# Designing a minibinder for a copper(I)-binding protein

The target was a copper(I)-binding protein from Gammaproteobacteria.

Target sequence: MKYCSSLLGLALGLSSLSAFANVDLHDAYARAMPPSAPNSAAFMTLENTTSNNISLISATSPAAGKVELHSHVMHDGLMKMRQVKEIEVPANGKVVLEPGGLHVMFFDLASPMKEGNEVLLSLTFSDGSKINQNIPVKKIMMGKMHKHKSKDHH

Starting binder: SPDEDFAEVIKYLRKKDLKKAEELVKKRLKGDKKALNKILNLIKSYEKSGYDKSMLAFLLNEIYEAFQNQ

This is the structural model for those sequences.
């Protein structure tokens, strides 16, 4: 009956650990670029199922000398590109980083962004959590993405 | 090819020869007025930013996407 100590599994830190802010990464990819390109970008959906706002505050990758969070805004009819300190993922919500919107910029590429390869992306959030994930490098061709998959592919 | 035209545009933009960059973009995108106007505005924004490196990076990404969609 001394094995009642095996009941300690019930006291499980489970509930306290799962109460912390987690951001889920969905549909992440980097833009394929020709070998001459000095830059690229990454896109993704960030989902926050917690009751607290959480922000993406930094990103890094060994594939780039510098990685920044960016948005564009219209000012006086001209598009302006602006580095942002953070990208908020609202409580019980999501944010989409997509071409023409919020995105992750890769500068000073150390490796070519070749279609079919993967790159390691490391994301740090305001709650101290991190995501480290290899993401695919993809060609961004709106009308051809569908066709690319359905073709015997050249 | 779009890759060759893109490399040529990179060359002109790095030289700050915006006139030649715009000429090539106009020729490549003449059938896509919306894309053309967006890219020309981005080139203007790049110039007005004082040739900011972040603006150049964004501009190059947008140009490549536009060339791919022709």
């Amino acid at each position: 009956m001394k094995y009642c100590s095996s009941l300690l599994g019930l006291a499980l830190g489970l509930s306290s650990l799962s109460a912390f802010a987690n951001v889920d990464l969905h549909d992440a990819y980097a833009r394929a670029m020709p070998p001459s390109a000095p830059n690229s970008a990454a896109f993704m959906t960030l989902e926050n199922t917690t009751s607290n706002n959480i922000s993406l505050i930094s990103a890094t990758s060994p594939a780039a000398g510098k990685v920044e969070l960016h948005s564009h805004v219209m000012h006086d009819g001209l598009m302006k590109m602006r580095q942002v300190k953070e990208i908020e993922v609202p409580a019980n919500g999501k944010v989409v980083l997509e071409p023409g919107g919020l995105h992750v910029m890769f500068f000073d590429l150390a490796s070519p962004m070749k279609e079919g390869n993967e790159v390691l992306l490391s994301l740090t959030f305001s709650d101290g959590s991190k995501i480290n994930q290899n993401i695919p490098v993809k060609k961004i061709m709106m009308g051809k993405m569908h066709k690319h998959k359905s073709k015997d592919h050249h | 090819s779009p890759d060759e035209d893109f490399a040529e545009v990179i060359k002109y933009l790095r030289k700050k020869d915006l006139k030649k960059a715009e000429e090539l973009v106009k020729k490549r995108l003449k059938g896509d007025k919306k894309a053309l106007n967006k890219i020309l505005n981005l080139i203007k924004s790049y110039e007005k930013s004082g040739y900011d490196k972040s603006m150049l990076a964004f501009l190059l990404n947008e140009i490549y996407e536009a060339f791919q969609n022709q």

All structures and binding outcomes here were predicted by computer, not measured.

## Helix 4 and its flanking positions

The first mutant combined Phe58Asn and Tyr64Lys in the binder's helix 4. Phe58 had packed against the target's His72, Met79 and Met81, and Tyr64 against its Met33 and Pro34. Predicted affinity was lower, so the starting design remained the current lead. The complex could not be placed reliably. Losing aromatic cover over these methionines probably hurt, though either change could have been responsible.

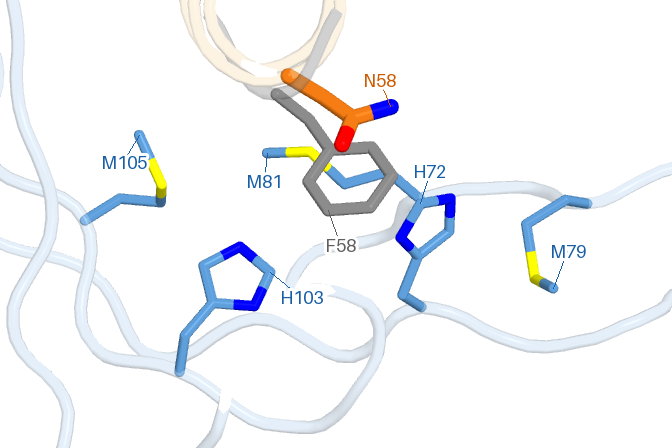
Phe58Asn near the target's His72, Met79 and Met81, with the old side chain gray, the new one orange and target residues blue. Dashes in these pictures mark polar contacts in a single prediction; the discussion ignores those that don't recur across predictions.

Next came Leu42Ile in helix 3 and Glu65Asp in helix 4. Leu42 had grazed the target's Met79, while Glu65 formed a salt bridge with its Arg31. Predicted affinity was about the same, and neither change was kept. Both contacts survived these conservative swaps.

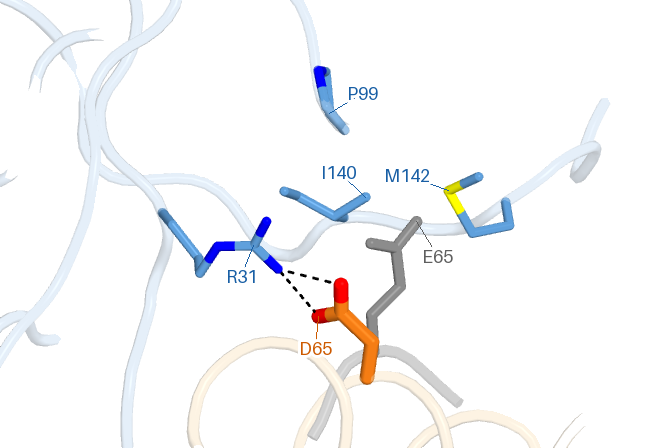
Glu65Asp with the target's Arg31, Ile140 and Met142.

Asn69His altered a binder loop residue that had no consistent contact with the target. Predicted binding hardly moved, and the current lead stayed. The mutant's placement was uncertain, leaving no contacts to interpret.

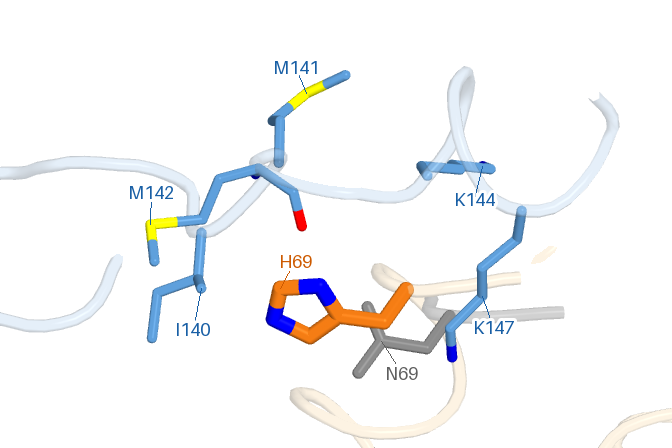
Asn69His near the target's Ile140, Met141 and Met142.

Phe58Tyr was paired with Asn61Gln. Phe58 lay on the target's His72, Met79 and Met81, and Asn61 rested against its Arg31. This mutant was a better predicted binder and became the current lead. Tyr58 still covered His72 and Met81. Gln61 hydrogen-bonded to the target's Arg31, Asn39 and Ser40 backbone, and also packed against its Met33. The longer amide plausibly reached partners that asparagine could not, but neither change was tested alone.

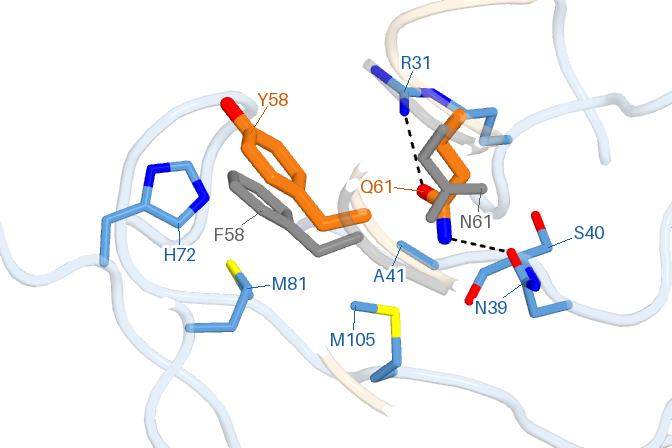
Asn61Gln and Phe58Tyr with the target's Arg31, Asn39, Ser40, His72 and Met81.

Ala57Leu and Asn69Ile followed. The binder's Ala57 sat against the target's Asn39, Met105 and Phe107, whereas Asn69 only brushed its Met142. The pair was predicted to impair binding and was dropped. No dependable binding pose emerged, but leucine may have been too bulky for the space alanine occupied.

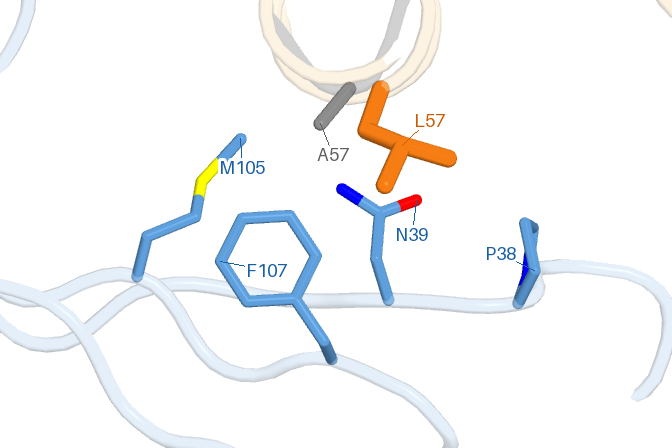
Ala57Leu with the target's Asn39, Met105 and Phe107.

Another mutant carried Ile10Val in helix 1, plus Ala57Pro and Glu65Asp. Ile10 had touched the target's Ser36, Ala57 its Asn39, Met105 and Phe107, and Glu65 its Arg31 and Met142. Predicted affinity fell, the pose was unreliable, and the current lead stood. Asp65 had been tolerated earlier, and proline tends to distort a helix, so Pro57 was the likeliest culprit, though Val10 could not be excluded.

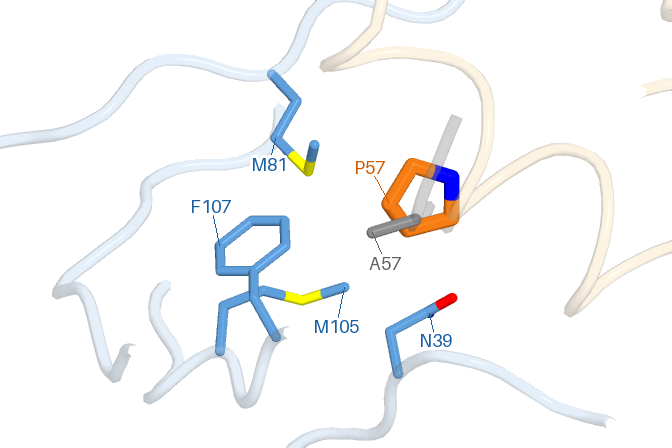
Ala57Pro with the target's Asn39, Met105 and Phe107.

## The polar contacts of helix 4

Lys53Pro and Gln61Ile replaced two polar binder residues. Lys53 had packed on the target's Phe107 and formed a salt bridge with its Asp108, while Gln61 hydrogen-bonded to its Arg31, Asn39 and Ser40. Predicted affinity was essentially unchanged, and the mutant was set aside. Pro53 only skimmed Phe107, Ile61 packed on the target's Met33 and Ser40, and the binder's Ala57 backbone picked up a hydrogen bond to Asn39. These contacts may have compensated, suggesting that Gln61's hydrogen bonds were not indispensable.

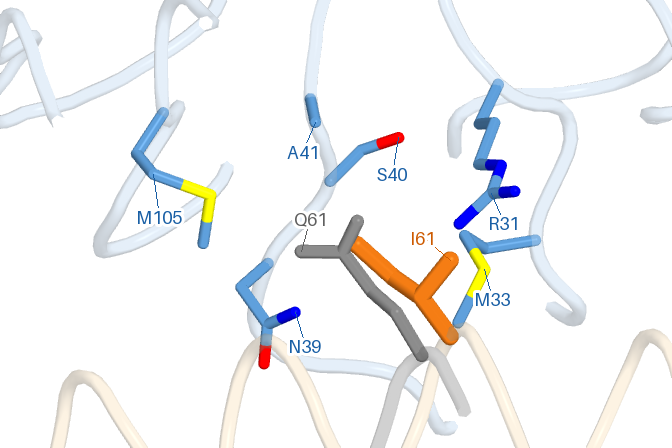
Gln61Ile with the target's Arg31, Met33, Asn39 and Ser40.

Glu65Gln was tested alone, at the binder position that formed a salt bridge with the target's Arg31 and packed on its Met142. It was predicted to improve binding and was carried forward. Gln65 made only light contact with the target's Arg31, Ile140 and Met142, which did not explain the gain. Perhaps a neutral amide was cheaper than an acid to strip of water beside those hydrophobic residues.

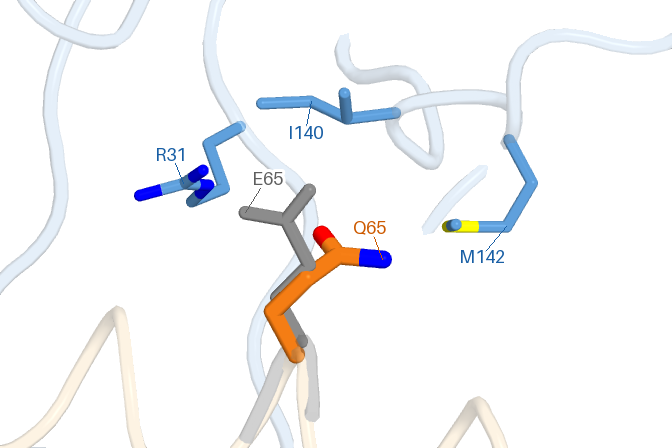
Glu65Gln with the target's Arg31, Ile140 and Met142.

## Packing around the target's methionines and prolines

Lys48Phe in helix 3 came with Tyr64Ile. Lys48 had just reached the target's Leu78, and Tyr64 covered its Met33 and Pro34. The result was a much poorer predicted binder and was discarded. Phe48 packed on Leu78 and Ile64 kept the same partners as tyrosine, so the contacts offered little explanation. A β-branched side chain may have covered Pro34 less well than a flat ring, but Phe48 could also have been at fault.

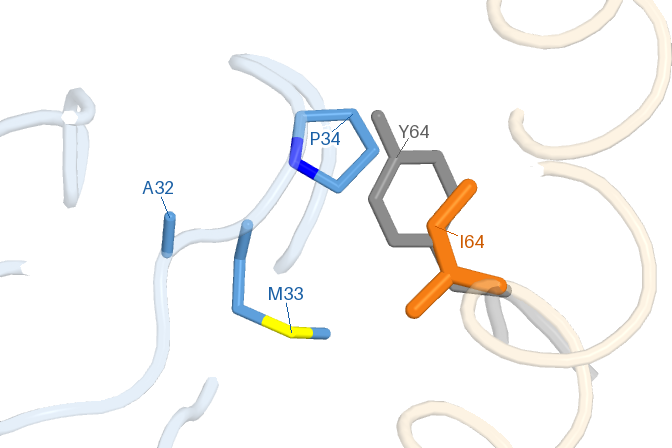
Tyr64Ile with the target's Ala32, Met33 and Pro34.

Met55Ile and Leu60Gln both lay in helix 4, where Met55 packed on the target's Lys80 and Met81, and Leu60 on its Pro38. Predicted affinity stayed level, and neither was adopted. Ile55 retained only Met81, while Gln60 kept Pro38 and added a hydrogen bond to the target's Asn39. A small loss and a small gain may have cancelled, or both changes may have been neutral.

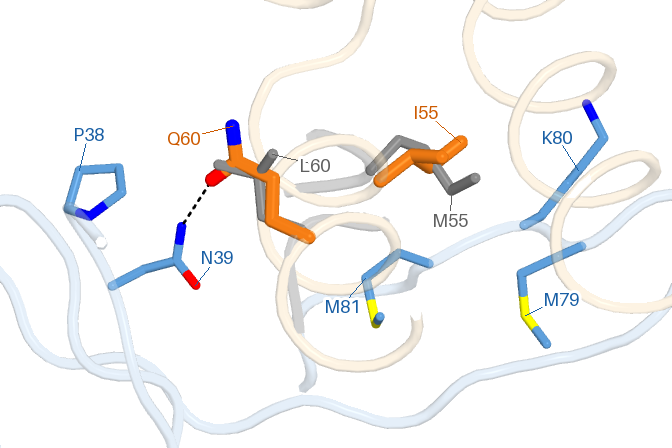
Leu60Gln and Met55Ile with the target's Pro38, Asn39, Lys80 and Met81.

Met55Trp put a large ring in place of the methionine lying along the target's Lys80 and Met81. Predicted affinity dropped, so Met55 stayed. Trp55 packed on the target's Met79 instead, suggesting that the rigid indole did not fit where the smaller side chain had sat.

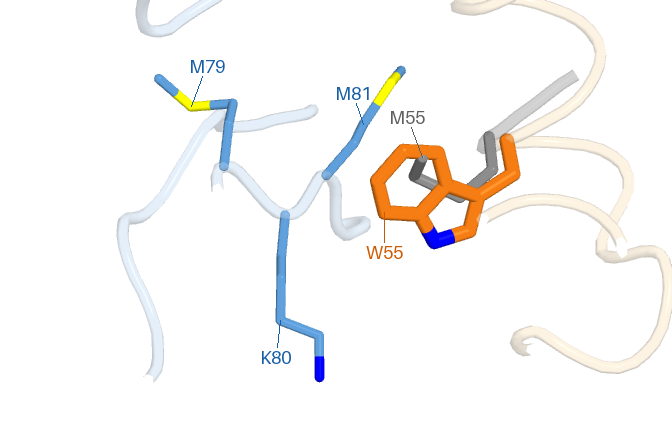
Met55Trp with the target's Met79, Lys80 and Met81.

Arg14Glu reversed the charge of a helix 1 residue that leaned on the target's Pro38. It made little difference to predicted binding, and the current lead was retained. Glu14 only grazed Pro38, so that contact probably contributed little.

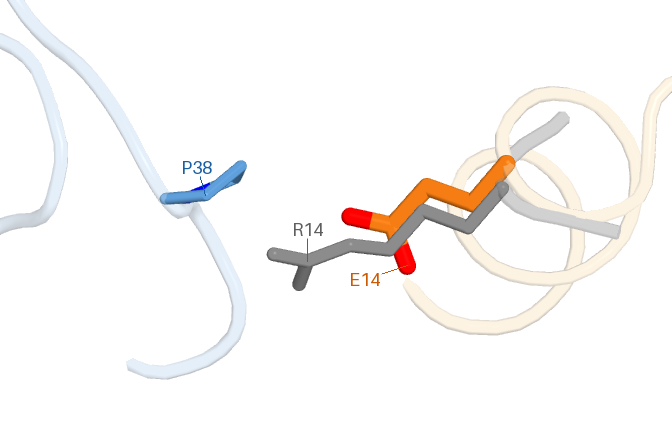
Arg14Glu beside the target's Pro38.

## Along the length of helix 4

Leu24Phe in helix 2 was combined with Lys53Arg and Leu60Gln. Leu24 had no regular target contact, Lys53 by then only brushed the target's Phe107, and Leu60 packed on its Pro38. Predicted affinity was higher, making this the current lead. Arg53 packed on Phe107 and formed a salt bridge with the target's Glu68, Gln60 hydrogen-bonded to its Asn39, and Phe24 still had no steady partner. Farther along, the binder's Gln65 and Gln68 settled on the target's Ile140 and Lys139. Arginine's flat, charged tip may have suited a site offering both a ring and acids, although no change was isolated.

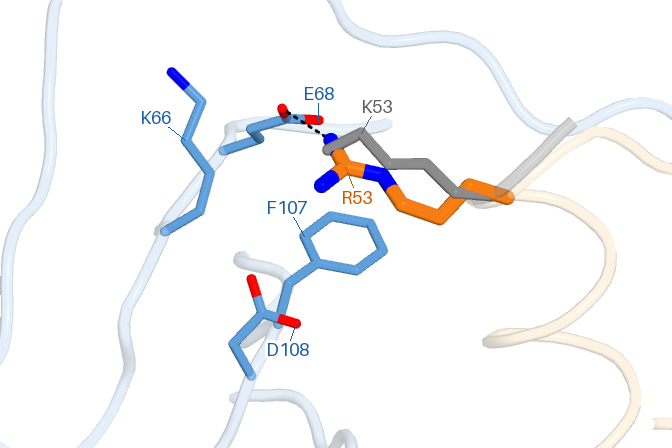
Lys53Arg with the target's Glu68, Phe107 and Asp108.

Met55Ile was then tried alone, again replacing the side chain on the target's Lys80 and Met81. Predicted affinity was comparable, and methionine remained. Ile55 touched only Met81, suggesting that this was the more useful contact, and the one tryptophan had lost.

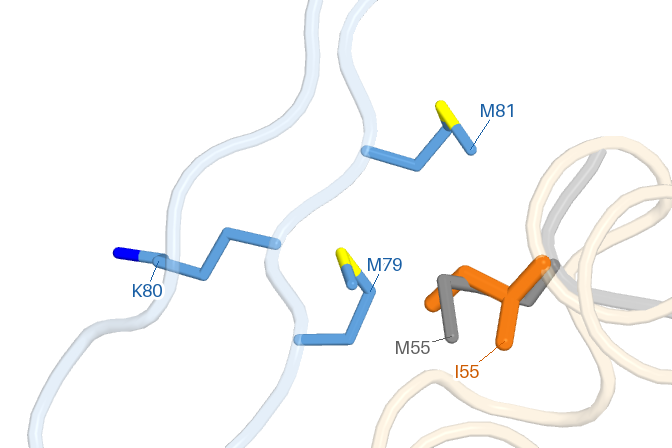
Met55Ile with the target's Met79, Lys80 and Met81.

Tyr64Phe and Gln65Tyr changed neighboring binder residues. Tyr64 lay on the target's Met33 and Pro34, while Gln65 packed on its Ile140 and hydrogen-bonded to that residue's backbone. Together they were predicted to impair binding and were not kept. Phe64 and Tyr65 preserved the packing, but the backbone hydrogen bond disappeared. That was a plausible cause, as was losing the hydroxyl of Tyr64.

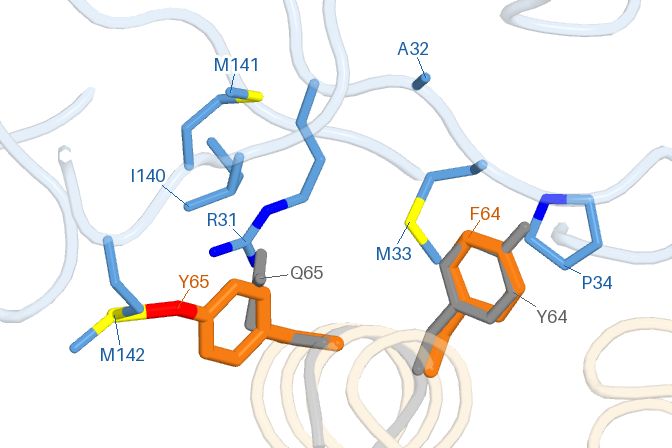
Gln65Tyr and Tyr64Phe with the target's Arg31, Met33, Pro34 and Ile140.

Arg14Glu was next paired with Tyr64Trp. Arg14 no longer had a steady target contact, and Tyr64 still covered the target's Met33 and Pro34. This better predicted binder took over as the current lead. Trp64 kept that packing and hydrogen-bonded to the backbone of the target's Ala32, while Glu14 merely brushed its Pro38. Since Arg14Glu alone had been neutral in an earlier design, the indole's broad face and NH donor probably supplied the gain.

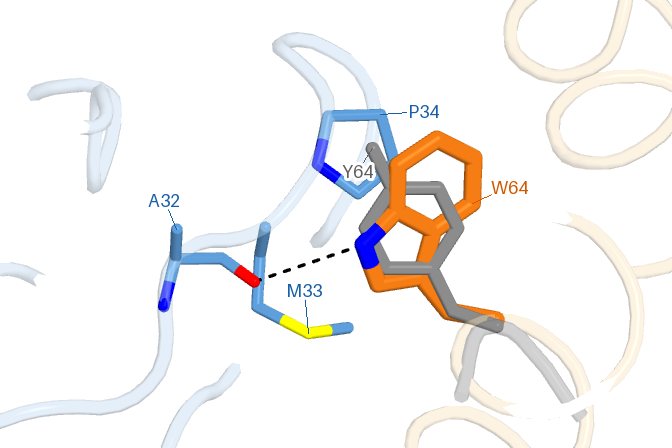
Tyr64Trp with the target's Ala32, Met33 and Pro34.

Ile10Lys, Gln60Leu and Gln68Ala were made together. Ile10 had packed on the target's Ser36, Gln60 hydrogen-bonded to its Asn39, and Gln68 rested on its Lys139. Predicted affinity held steady, so the current lead stayed. Lys10 reached the target's Ser36 and Pro38, Leu60 traded the hydrogen bond for packing on Pro38, and Ala68 scarcely reached Lys139. These positions seemed tolerant, though opposing effects could have cancelled.

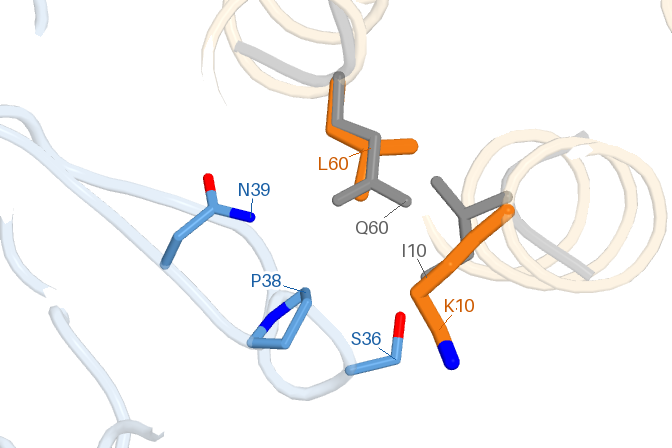
Gln60Leu and Ile10Lys with the target's Ser36, Pro38 and Asn39.

## The whole interface

The best design carried Arg14Glu, Leu24Phe, Lys53Arg, Phe58Tyr, Leu60Gln, Asn61Gln, Tyr64Trp and Glu65Gln. Its predicted affinity was far higher than that of the start, and its interface was modelled with confidence.

Final binder: SPDEDFAEVIKYLEKKDLKKAEEFVKKRLKGDKKALNKILNLIKSYEKSGYDRSMLAYLQQEIWQAFQNQ

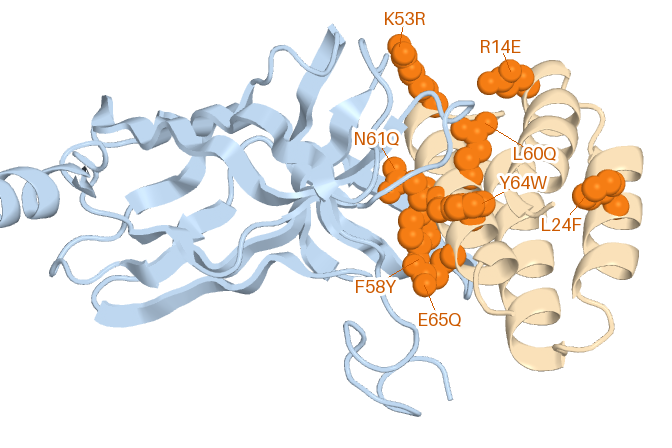
The final complex, with the target pale blue, the binder pale orange and side chains that differ from the start as orange spheres.

The predictions favored an interface carried by binder helix 4, with aromatic residues over the target's methionine-rich patches. Tyr58 covered the target's His72, Met79 and Met81, while Trp64 covered its Met33 and Pro34 and bonded to its Ala32 backbone. Alongside these, the binder did best with small Ala57 against the target's Met105 and Phe107, and methionine or isoleucine at 55 on its Met81.

Neutral amides suited the polar contacts: binder Gln61 toward the target's Arg31, Asn39 and Ser40, and Gln65, preferred over glutamate, toward its Arg31 and Ile140 backbone. Binder Arg53 lay on the target's Phe107, with its salt bridge going to Asp108 in the final model. Binder positions 14 and 60 appeared more permissive.

The predictions argued against tryptophan at binder position 55. Less directly, because these changes came in combinations, they also disfavored leucine or proline at 57, non-aromatic residues at 58 or 64, and tyrosine at 65.